A binder for this site on thioredoxin from Mycobacteriaceae faces a mixed chemical problem: it has to cover hydrophobic side chains on strands and helices while accommodating the charges and exposed backbone groups around them. The binder here is a nanobody, whose three variable loops are CDR1, CDR2 and CDR3. Every structure and binding outcome below comes from computation, not from experiment.

The target sequence is: MTTQDITAERFNETIINNEIVLVDFWASWCGPCRAFAPTFAASSEKHPDVVHAKVDTEAEQQLAAAADIRSIPTLMAFKKGKLVFNQAGALPPAALEELVQKVKEFDIDAAMAEQENGQPE

The starting nanobody is: QVQLVESGGGLVQPGGRLRLSCAASGFTRRIVLMQWYRQSPGTERELVAAIWTLNGETDYGDSVKGRFTISRDNAKTTVYLEMNSLKPEDTATYYCSAISNLKRYWGRGTQVTVSS

Structure prediction before any mutation:
Amino acid sequence: MTTQDITAERFNETIINNEIVLVDFWASWCGPCRAFAPTFAASSEKHPDVVHAKVDTEAEQQLAAAADIRSIPTLMAFKKGKLVFNQAGALPPAALEELVQKVKEFDIDAAMAEQENGQPE
Amino acid sequence: QVQLVESGGGLVQPGGRLRLSCAASGFTRRIVLMQWYRQSPGTERELVAAIWTLNGETDYGDSVKGRFTISRDNAKTTVYLEMNSLKPEDTATYYCSAISNLKRYWGRGTQVTVSS
Repeated sequence: MTTQDITAERFNETIINNEIVLVDFWASWCGPCRAFAPTFAASSEKHPDVVHAKVDTEAEQQLAAAADIRSIPTLMAFKKGKLVFNQAGALPPAALEELVQKVKEFDIDAAMAEQENGQPE
Repeated sequence: QVQLVESGGGLVQPGGRLRLSCAASGFTRRIVLMQWYRQSPGTERELVAAIWTLNGETDYGDSVKGRFTISRDNAKTTVYLEMNSLKPEDTATYYCSAISNLKRYWGRGTQVTVSS
């Protein structure tokens, strides 16, 4: 129900073990990151079925490099262990809420499945 | 303006090889998934191969597994399909697809014909 600070060592298990994970890549020196933090925290309380993870890019420099983080804040969304959203920049509260709803609605299985292409609506 | 452009299709003998390319341009949000689909007339589109851009994980349709390989250029948003041991049933229009910002985009396709 609240945000989780995660390390590189726990990153993959967090992504794999939860249906939907949002990841906020941030750093303490980053003003826009600090301004976004309350919005991300409020979302975590509204959506207990969605993991809201935070990665400190100063502490986790190798993870940030592997994730190709080029600016912060960066917000990623994972569904069923797969990256489905990746954008630099903070989101206003309404846009973050819209993102959460779109991730919940996104049919990752249809995007990947041969059988889904054979199943007309 | 988002664009996916396929190239490398053509006519090839059974047992032959082709390499398809798909160049992506105009995307303002990062692409998270790139795929190849194919379609013969009168059939539904079929997933051929997929590559996830973050970790390079790949998936293949059962009919092409072991014969086709998907890859991408590290520095560019270009994806490739290496097609080996081609069979007449591989004849189709091949489409590049990309997922970005929770939306699917399609290329125009390139024709592959496997015939003696």

Residues are numbered sequentially along each chain, not by an antibody scheme. Each candidate mutates the running best, initially the starting nanobody, and is compared with it.

## Candidate 1

The first mutation is leucine 102 to tyrosine, in CDR3. The leucine rests against the target's Val84, Lys102, Val103 and Phe106. The modelled interaction gets much weaker, and no reliable pose emerges. This largely hydrophobic patch may have no partner for tyrosine's hydroxyl.

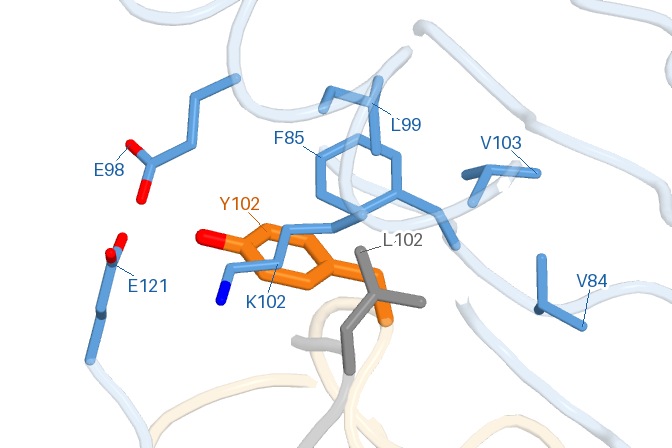
Leucine 102 to tyrosine near target Val84, Lys102 and Val103, with the old side chain gray, the new one orange and target residues blue. These views use one predicted model apiece and draw its polar contacts as dashes; the text follows the consensus of the predictions, so the two can differ.

## Candidate 2

In CDR2, the binder's Trp52 lies against target Lys82, Ile108 and Met112. Changing tryptophan 52 to threonine ranks far worse, leaving the binding mode uncertain. A short side chain probably cannot span those three residues.

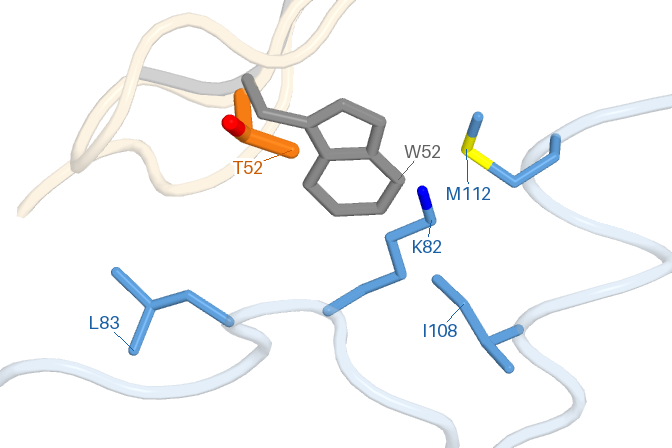
Tryptophan 52 to threonine, with target Lys82, Ile108 and Met112.

## Candidate 3

Glutamine 35 to tyrosine replaces a CDR1 residue that hydrogen-bonds to the backbone of target Ala111. This is expected to reduce affinity sharply. The complex cannot be modelled with confidence; a rigid ring may be unable to reproduce the amide's bond.

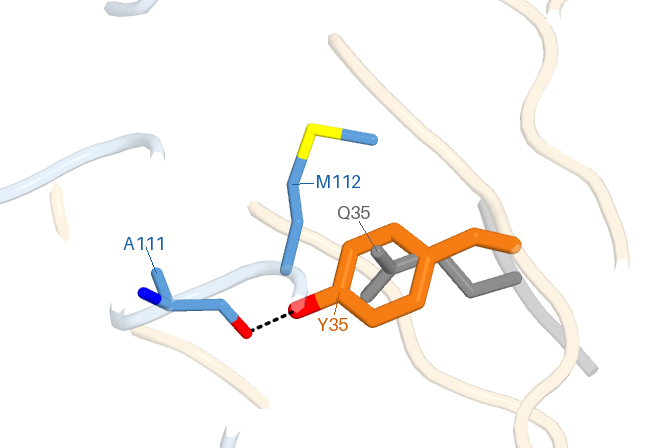
Glutamine 35 to tyrosine, with target Ala111 and Met112.

## Candidate 4

Leucine 33 to tyrosine alters a CDR1 contact with target Met112. The candidate ranks far worse and has no dependable pose. Several binder residues surround that methionine, so there may be little room for a ring.

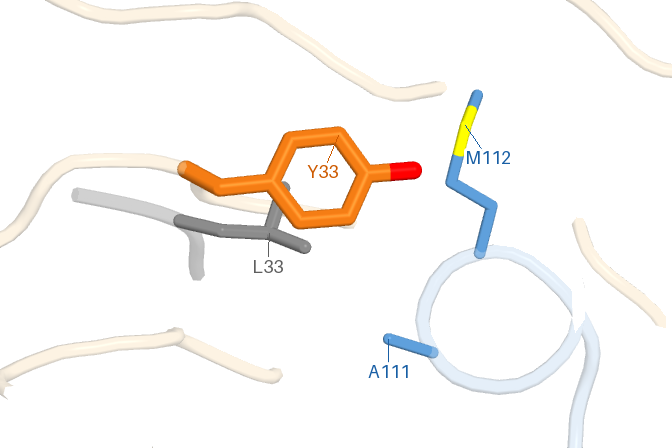
Leucine 33 to tyrosine beside target Ala111 and Met112.

## Candidate 5

The binder's Arg30, in CDR1, forms a salt bridge and a hydrogen bond to the backbone at target Asp68, touches Asn86, and sits near the like-charged Arg70. With arginine 30 to threonine, the modelled interaction gets weaker. Threonine keeps only the Asn86 contact, although binder Trp106 now reaches target Gln119. Losing Asp68 apparently outweighs any relief from repulsion.

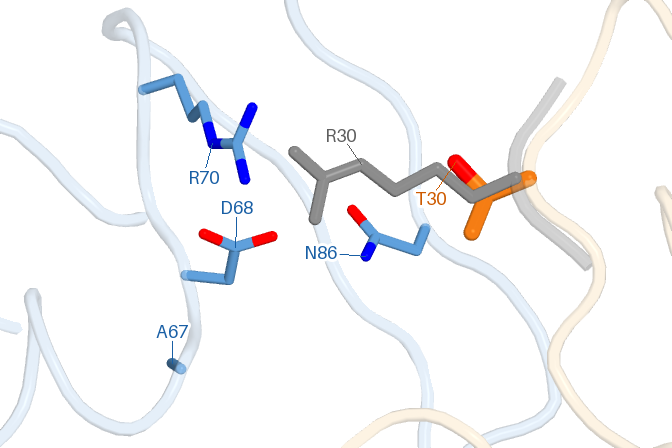
Arginine 30 to threonine, with target Asp68, Arg70 and Asn86.

## Candidate 6

Tryptophan 52 to valine returns to the residue covering target Lys82, Ile108 and Met112. A large drop in affinity is predicted, with no trustworthy pose. Valine is nonpolar yet fares like threonine, suggesting that hydrophobicity without reach is insufficient.

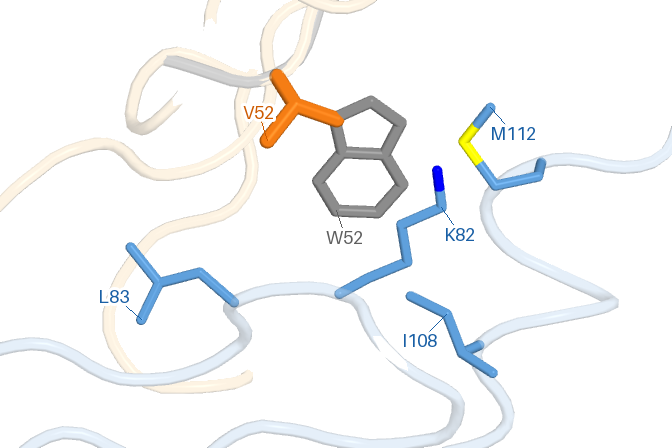
Tryptophan 52 to valine, overlaid on the earlier design's pose, with target Lys82, Ile108 and Met112.

## Candidate 7

Arginine 30 to valine puts a small hydrocarbon in place of target Asp68's charged partner. It ranks worse, and its placement is uncertain. Valine's side chain can form neither of arginine's polar bonds, which likely explains the loss.

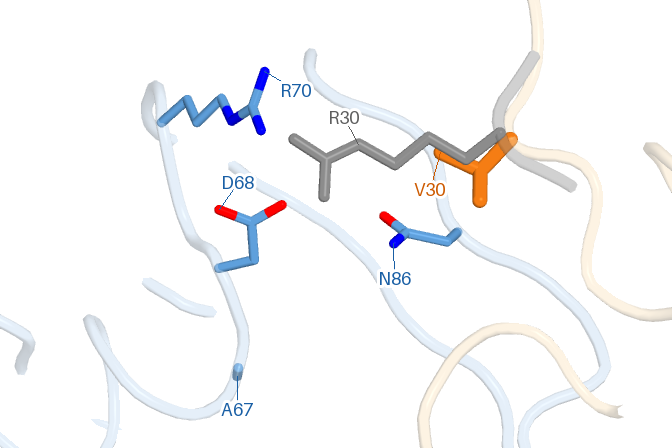
Arginine 30 to valine near target Asp68, Arg70 and Asn86.

## Candidate 8

Arginine 30 to leucine tries a longer hydrocarbon at the contact with target Asp68 and Asn86. The modelled interaction gets much weaker. No convincing pose is found, and extra nonpolar surface seems a poor substitute for charge.

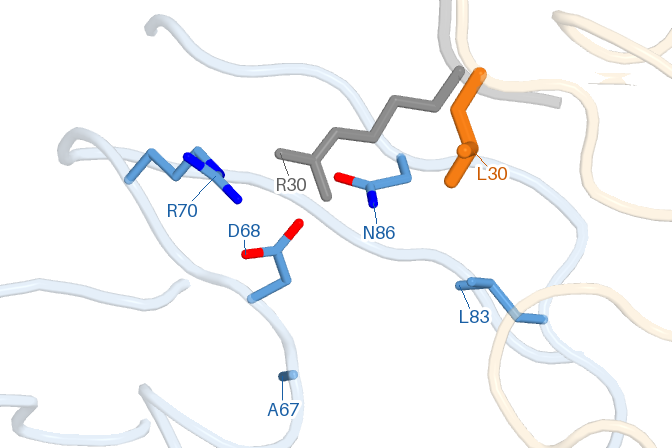
Arginine 30 to leucine, with target Asp68, Arg70, Leu83 and Asn86.

## Candidate 9

Glutamine 35 to methionine swaps the amide bonded to target Ala111 for a thioether of similar length. The result ranks worse. Methionine touches target Met112, but the hydrogen bond disappears, as does binder Leu47's contact with target Glu114. The new packing apparently cannot repay those losses.

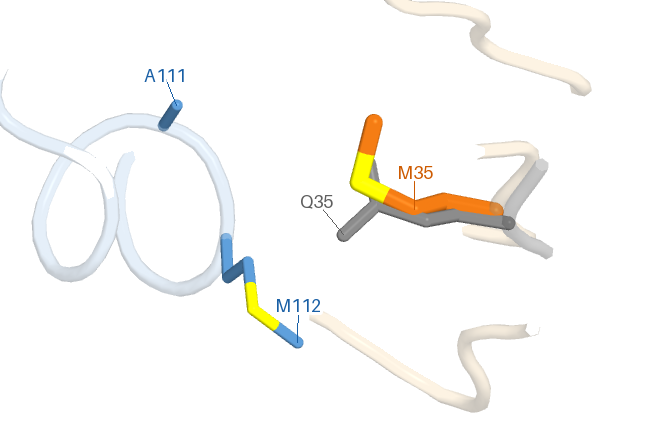
Glutamine 35 to methionine beside target Ala111 and Met112.

## Candidate 10

Glutamine 35 to asparagine shortens the side chain reaching target Ala111's backbone by one carbon. Predicted affinity falls steeply, and the pose is unresolved. Since the amide is retained, its distance from the target probably matters.

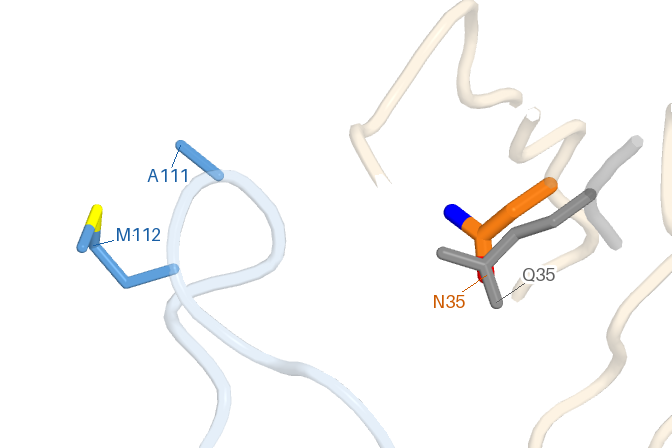
Glutamine 35 to asparagine, with target Ala111 and Met112.

## Candidate 11

Tryptophan 52 to aspartate places a negative charge where the ring meets target Lys82, Ile108 and Met112. This ranks far worse, without a credible pose. Any attraction to the lysine seems unable to replace broad nonpolar coverage.

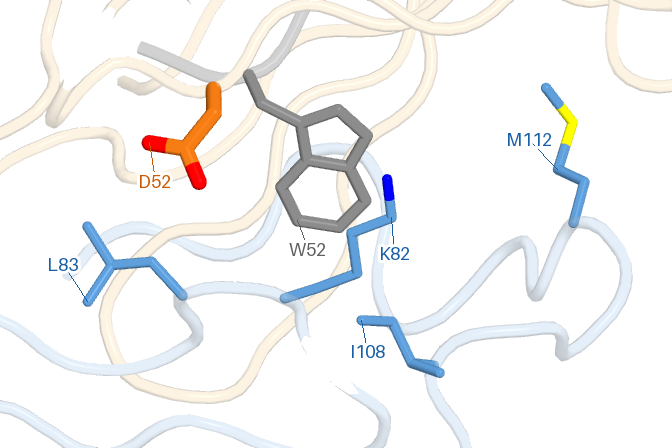
Tryptophan 52 to aspartate near target Lys82, Ile108 and Met112.

## Candidate 12

Leucine 102 to tryptophan enlarges the residue facing target Val84, Lys102, Val103 and Phe106. The modelled interaction gets stronger, and this becomes the running best. Tryptophan keeps all four partners and adds Phe85 and Leu99. Elsewhere, binder Ile99 gains contact with target Ala111, while binder Tyr37 loses its bond to Ala111 and Arg30 packs less against target Asp68. Fuller hydrophobic coverage is the likely benefit, so size alone cannot explain tyrosine's result.

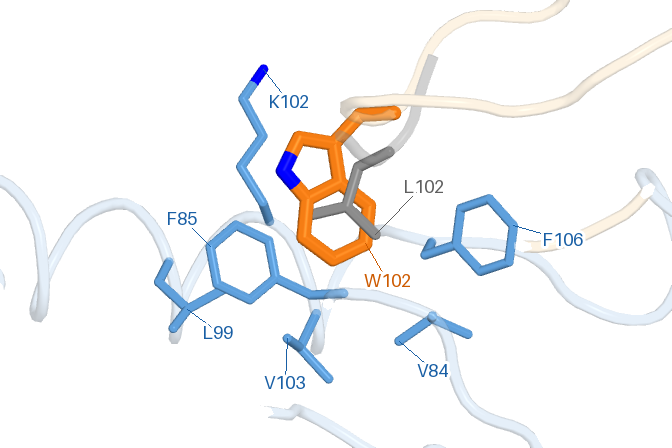
Leucine 102 to tryptophan among target Val84, Phe85, Leu99, Lys102, Val103 and Phe106.

## Candidate 13

The binder's Val32, in CDR1, sits on the target strand carrying Leu83, Val84 and Phe85. Valine 32 to tyrosine is expected to reduce affinity greatly. No reliable pose results, perhaps because the ring cannot fit so close to the strand.

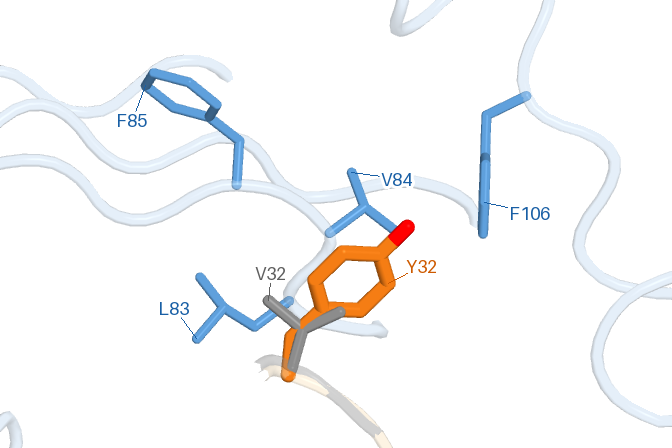
Valine 32 to tyrosine, overlaid on the earlier design's pose, with target Leu83, Val84 and Phe85.

## Candidate 14

Leucine 54 to phenylalanine changes a CDR2 residue touching target Ala67, Phe78 and Leu83. It ranks better and is carried forward alongside Trp102. The ring retains those contacts and also reaches target Phe11 and Met76, probably filling a hydrophobic pocket that leucine only partly occupies.

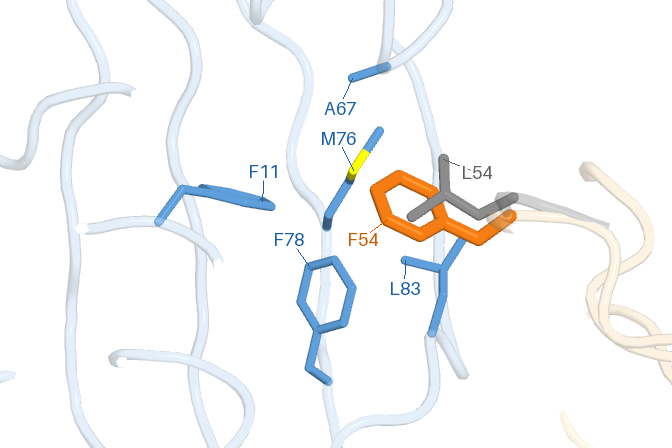
Leucine 54 to phenylalanine among target Phe11, Ala67, Met76, Phe78 and Leu83.

## Candidate 15

Tryptophan 102 to isoleucine shrinks the side chain covering target Val84, Phe85, Leu99, Lys102, Val103 and Phe106. The modelled interaction gets far weaker. Isoleucine misses Leu99 and Val103, and neighbouring contacts shift, with binder Ile99 leaving target Ala111. Reaching those two helix residues appears valuable.

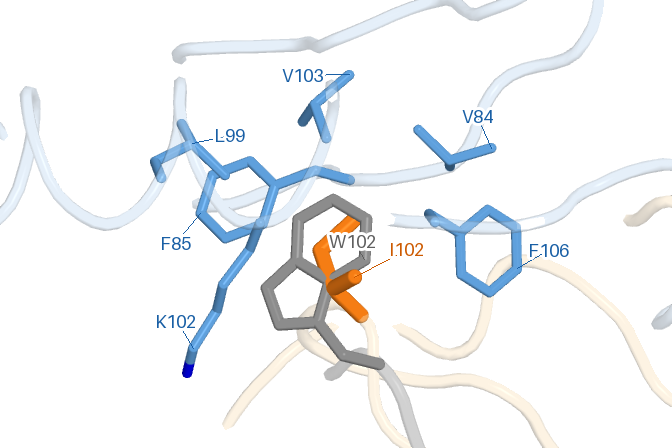
Tryptophan 102 to isoleucine, with target Val84, Leu99, Val103 and Phe106.

## Candidate 16

In CDR1, the binder's Arg29 touches and hydrogen-bonds to target Gln87. Arginine 29 to proline is expected to enhance affinity, and joins the running best. Proline gives up that bond but lies against both Phe85 and Gln87. Binder Arg30 gains a backbone-to-backbone hydrogen bond with target Asn86 and contact with Arg70, while binder Val32 gains contact with target Phe85. Proline's restricted backbone may settle the loop against the strand.

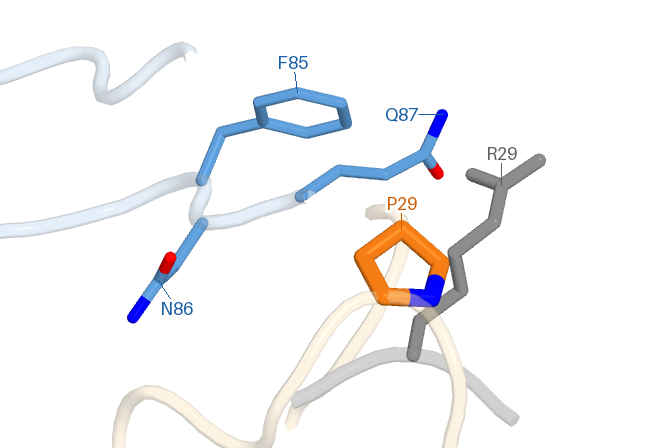
Arginine 29 to proline beside target Phe85, Asn86 and Gln87.

## Candidate 17

Tryptophan 102 to glutamine brings an amide to the target patch around Val84, Leu99 and Val103. The candidate ranks worse. Glutamine hydrogen-bonds to Val84's backbone and still touches Lys102 and Phe106, but loses Phe85, Leu99 and Val103; binder Trp52 also leaves target Ile108. Reduced hydrophobic coverage is the probable cost, with the new bond perhaps softening it.

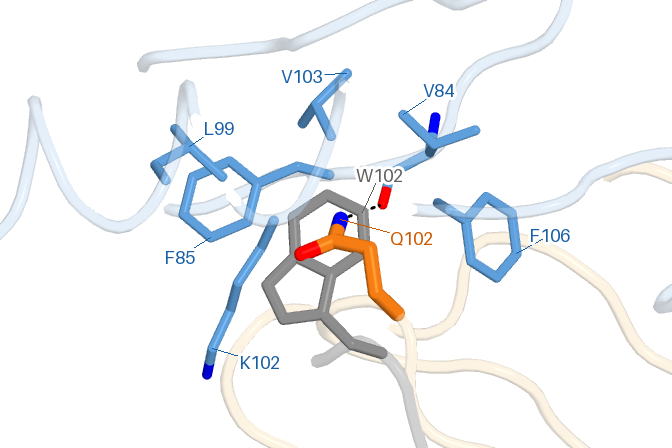
Tryptophan 102 to glutamine, with target Val84, Leu99, Lys102 and Phe106.

## Candidate 18

Arginine 104 to aspartate reverses a CDR3 charge. In the running best, the arginine hydrogen-bonds to target Ala111's backbone and forms a salt bridge with Glu116. The modelled interaction gets much weaker. Aspartate makes no lasting target contact, binder Gln35 loses its bond to Ala111, and binder Ala50 leaves target Met112. An acid probably suits neither a backbone carbonyl nor a nearby glutamate.

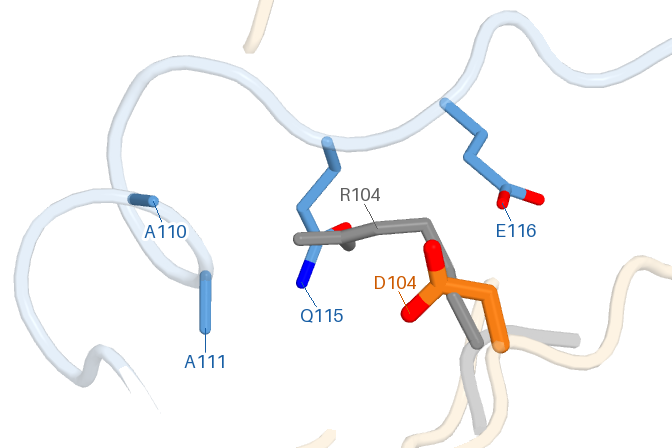
Arginine 104 to aspartate near target Ala111 and Glu116.

## Candidate 19

Arginine 30 to tyrosine replaces a residue now bonded to target Asp68 and Asn86 and touching Arg70. This is expected to reduce affinity. Tyrosine contacts Leu83 and Asn86 but loses the polar bonds, and binder Pro29 and Val32 both part from target Phe85. Arginine seems to help anchor the whole loop.

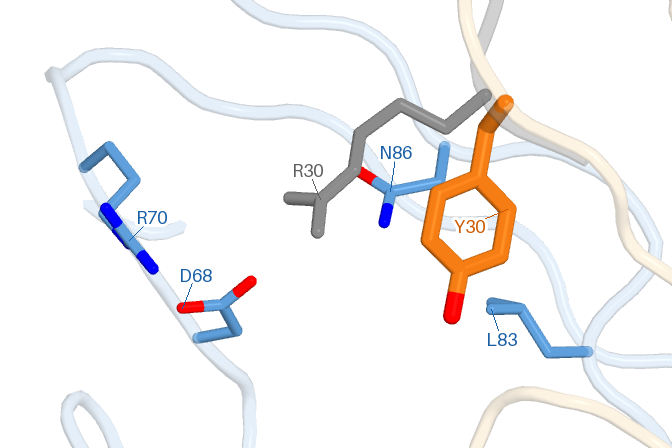
Arginine 30 to tyrosine, with target Asp68, Arg70, Leu83 and Asn86.

## What the target wants

The overall best is candidate 16, combining arginine 29 to proline, leucine 54 to phenylalanine and leucine 102 to tryptophan. It ranks far better than the starting nanobody, and its interface is predicted with confidence.

Its sequence is: QVQLVESGGGLVQPGGRLRLSCAASGFTPRIVLMQWYRQSPGTERELVAAIWTFNGETDYGDSVKGRFTISRDNAKTTVYLEMNSLKPEDTATYYCSAISNWKRYWGRGTQVTVSS

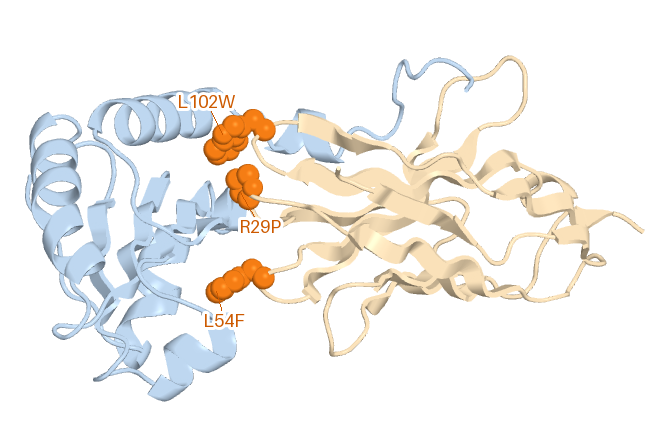
The whole final complex, with the target pale blue, the binder pale orange and the mutated side chains as orange spheres.

The predictions favor large, hydrophobic aromatics at three binder positions: Trp52 over target Ile108 and Met112, Phe54 reaching target Phe11 and Met76, and Trp102 reaching target Leu99 and Val103. Along the target strand from Leu83 to Gln87, they favor compact binder residues, Pro29 and Val32, while binder Leu33 suits target Met112.

Around that packing, they favor long polar side chains: binder Arg30 for target Asp68, Gln35 for the backbone of target Ala111, and Arg104 for both that backbone and target Glu116. They argue against shrinking either interface tryptophan, replacing Arg30 with an uncharged residue, shortening or removing Gln35's amide, and putting an acid at 104. Aromatic bulk is no general remedy either: tyrosine ranks worse at every binder position where it is tried, namely 30, 32, 33, 35 and 102.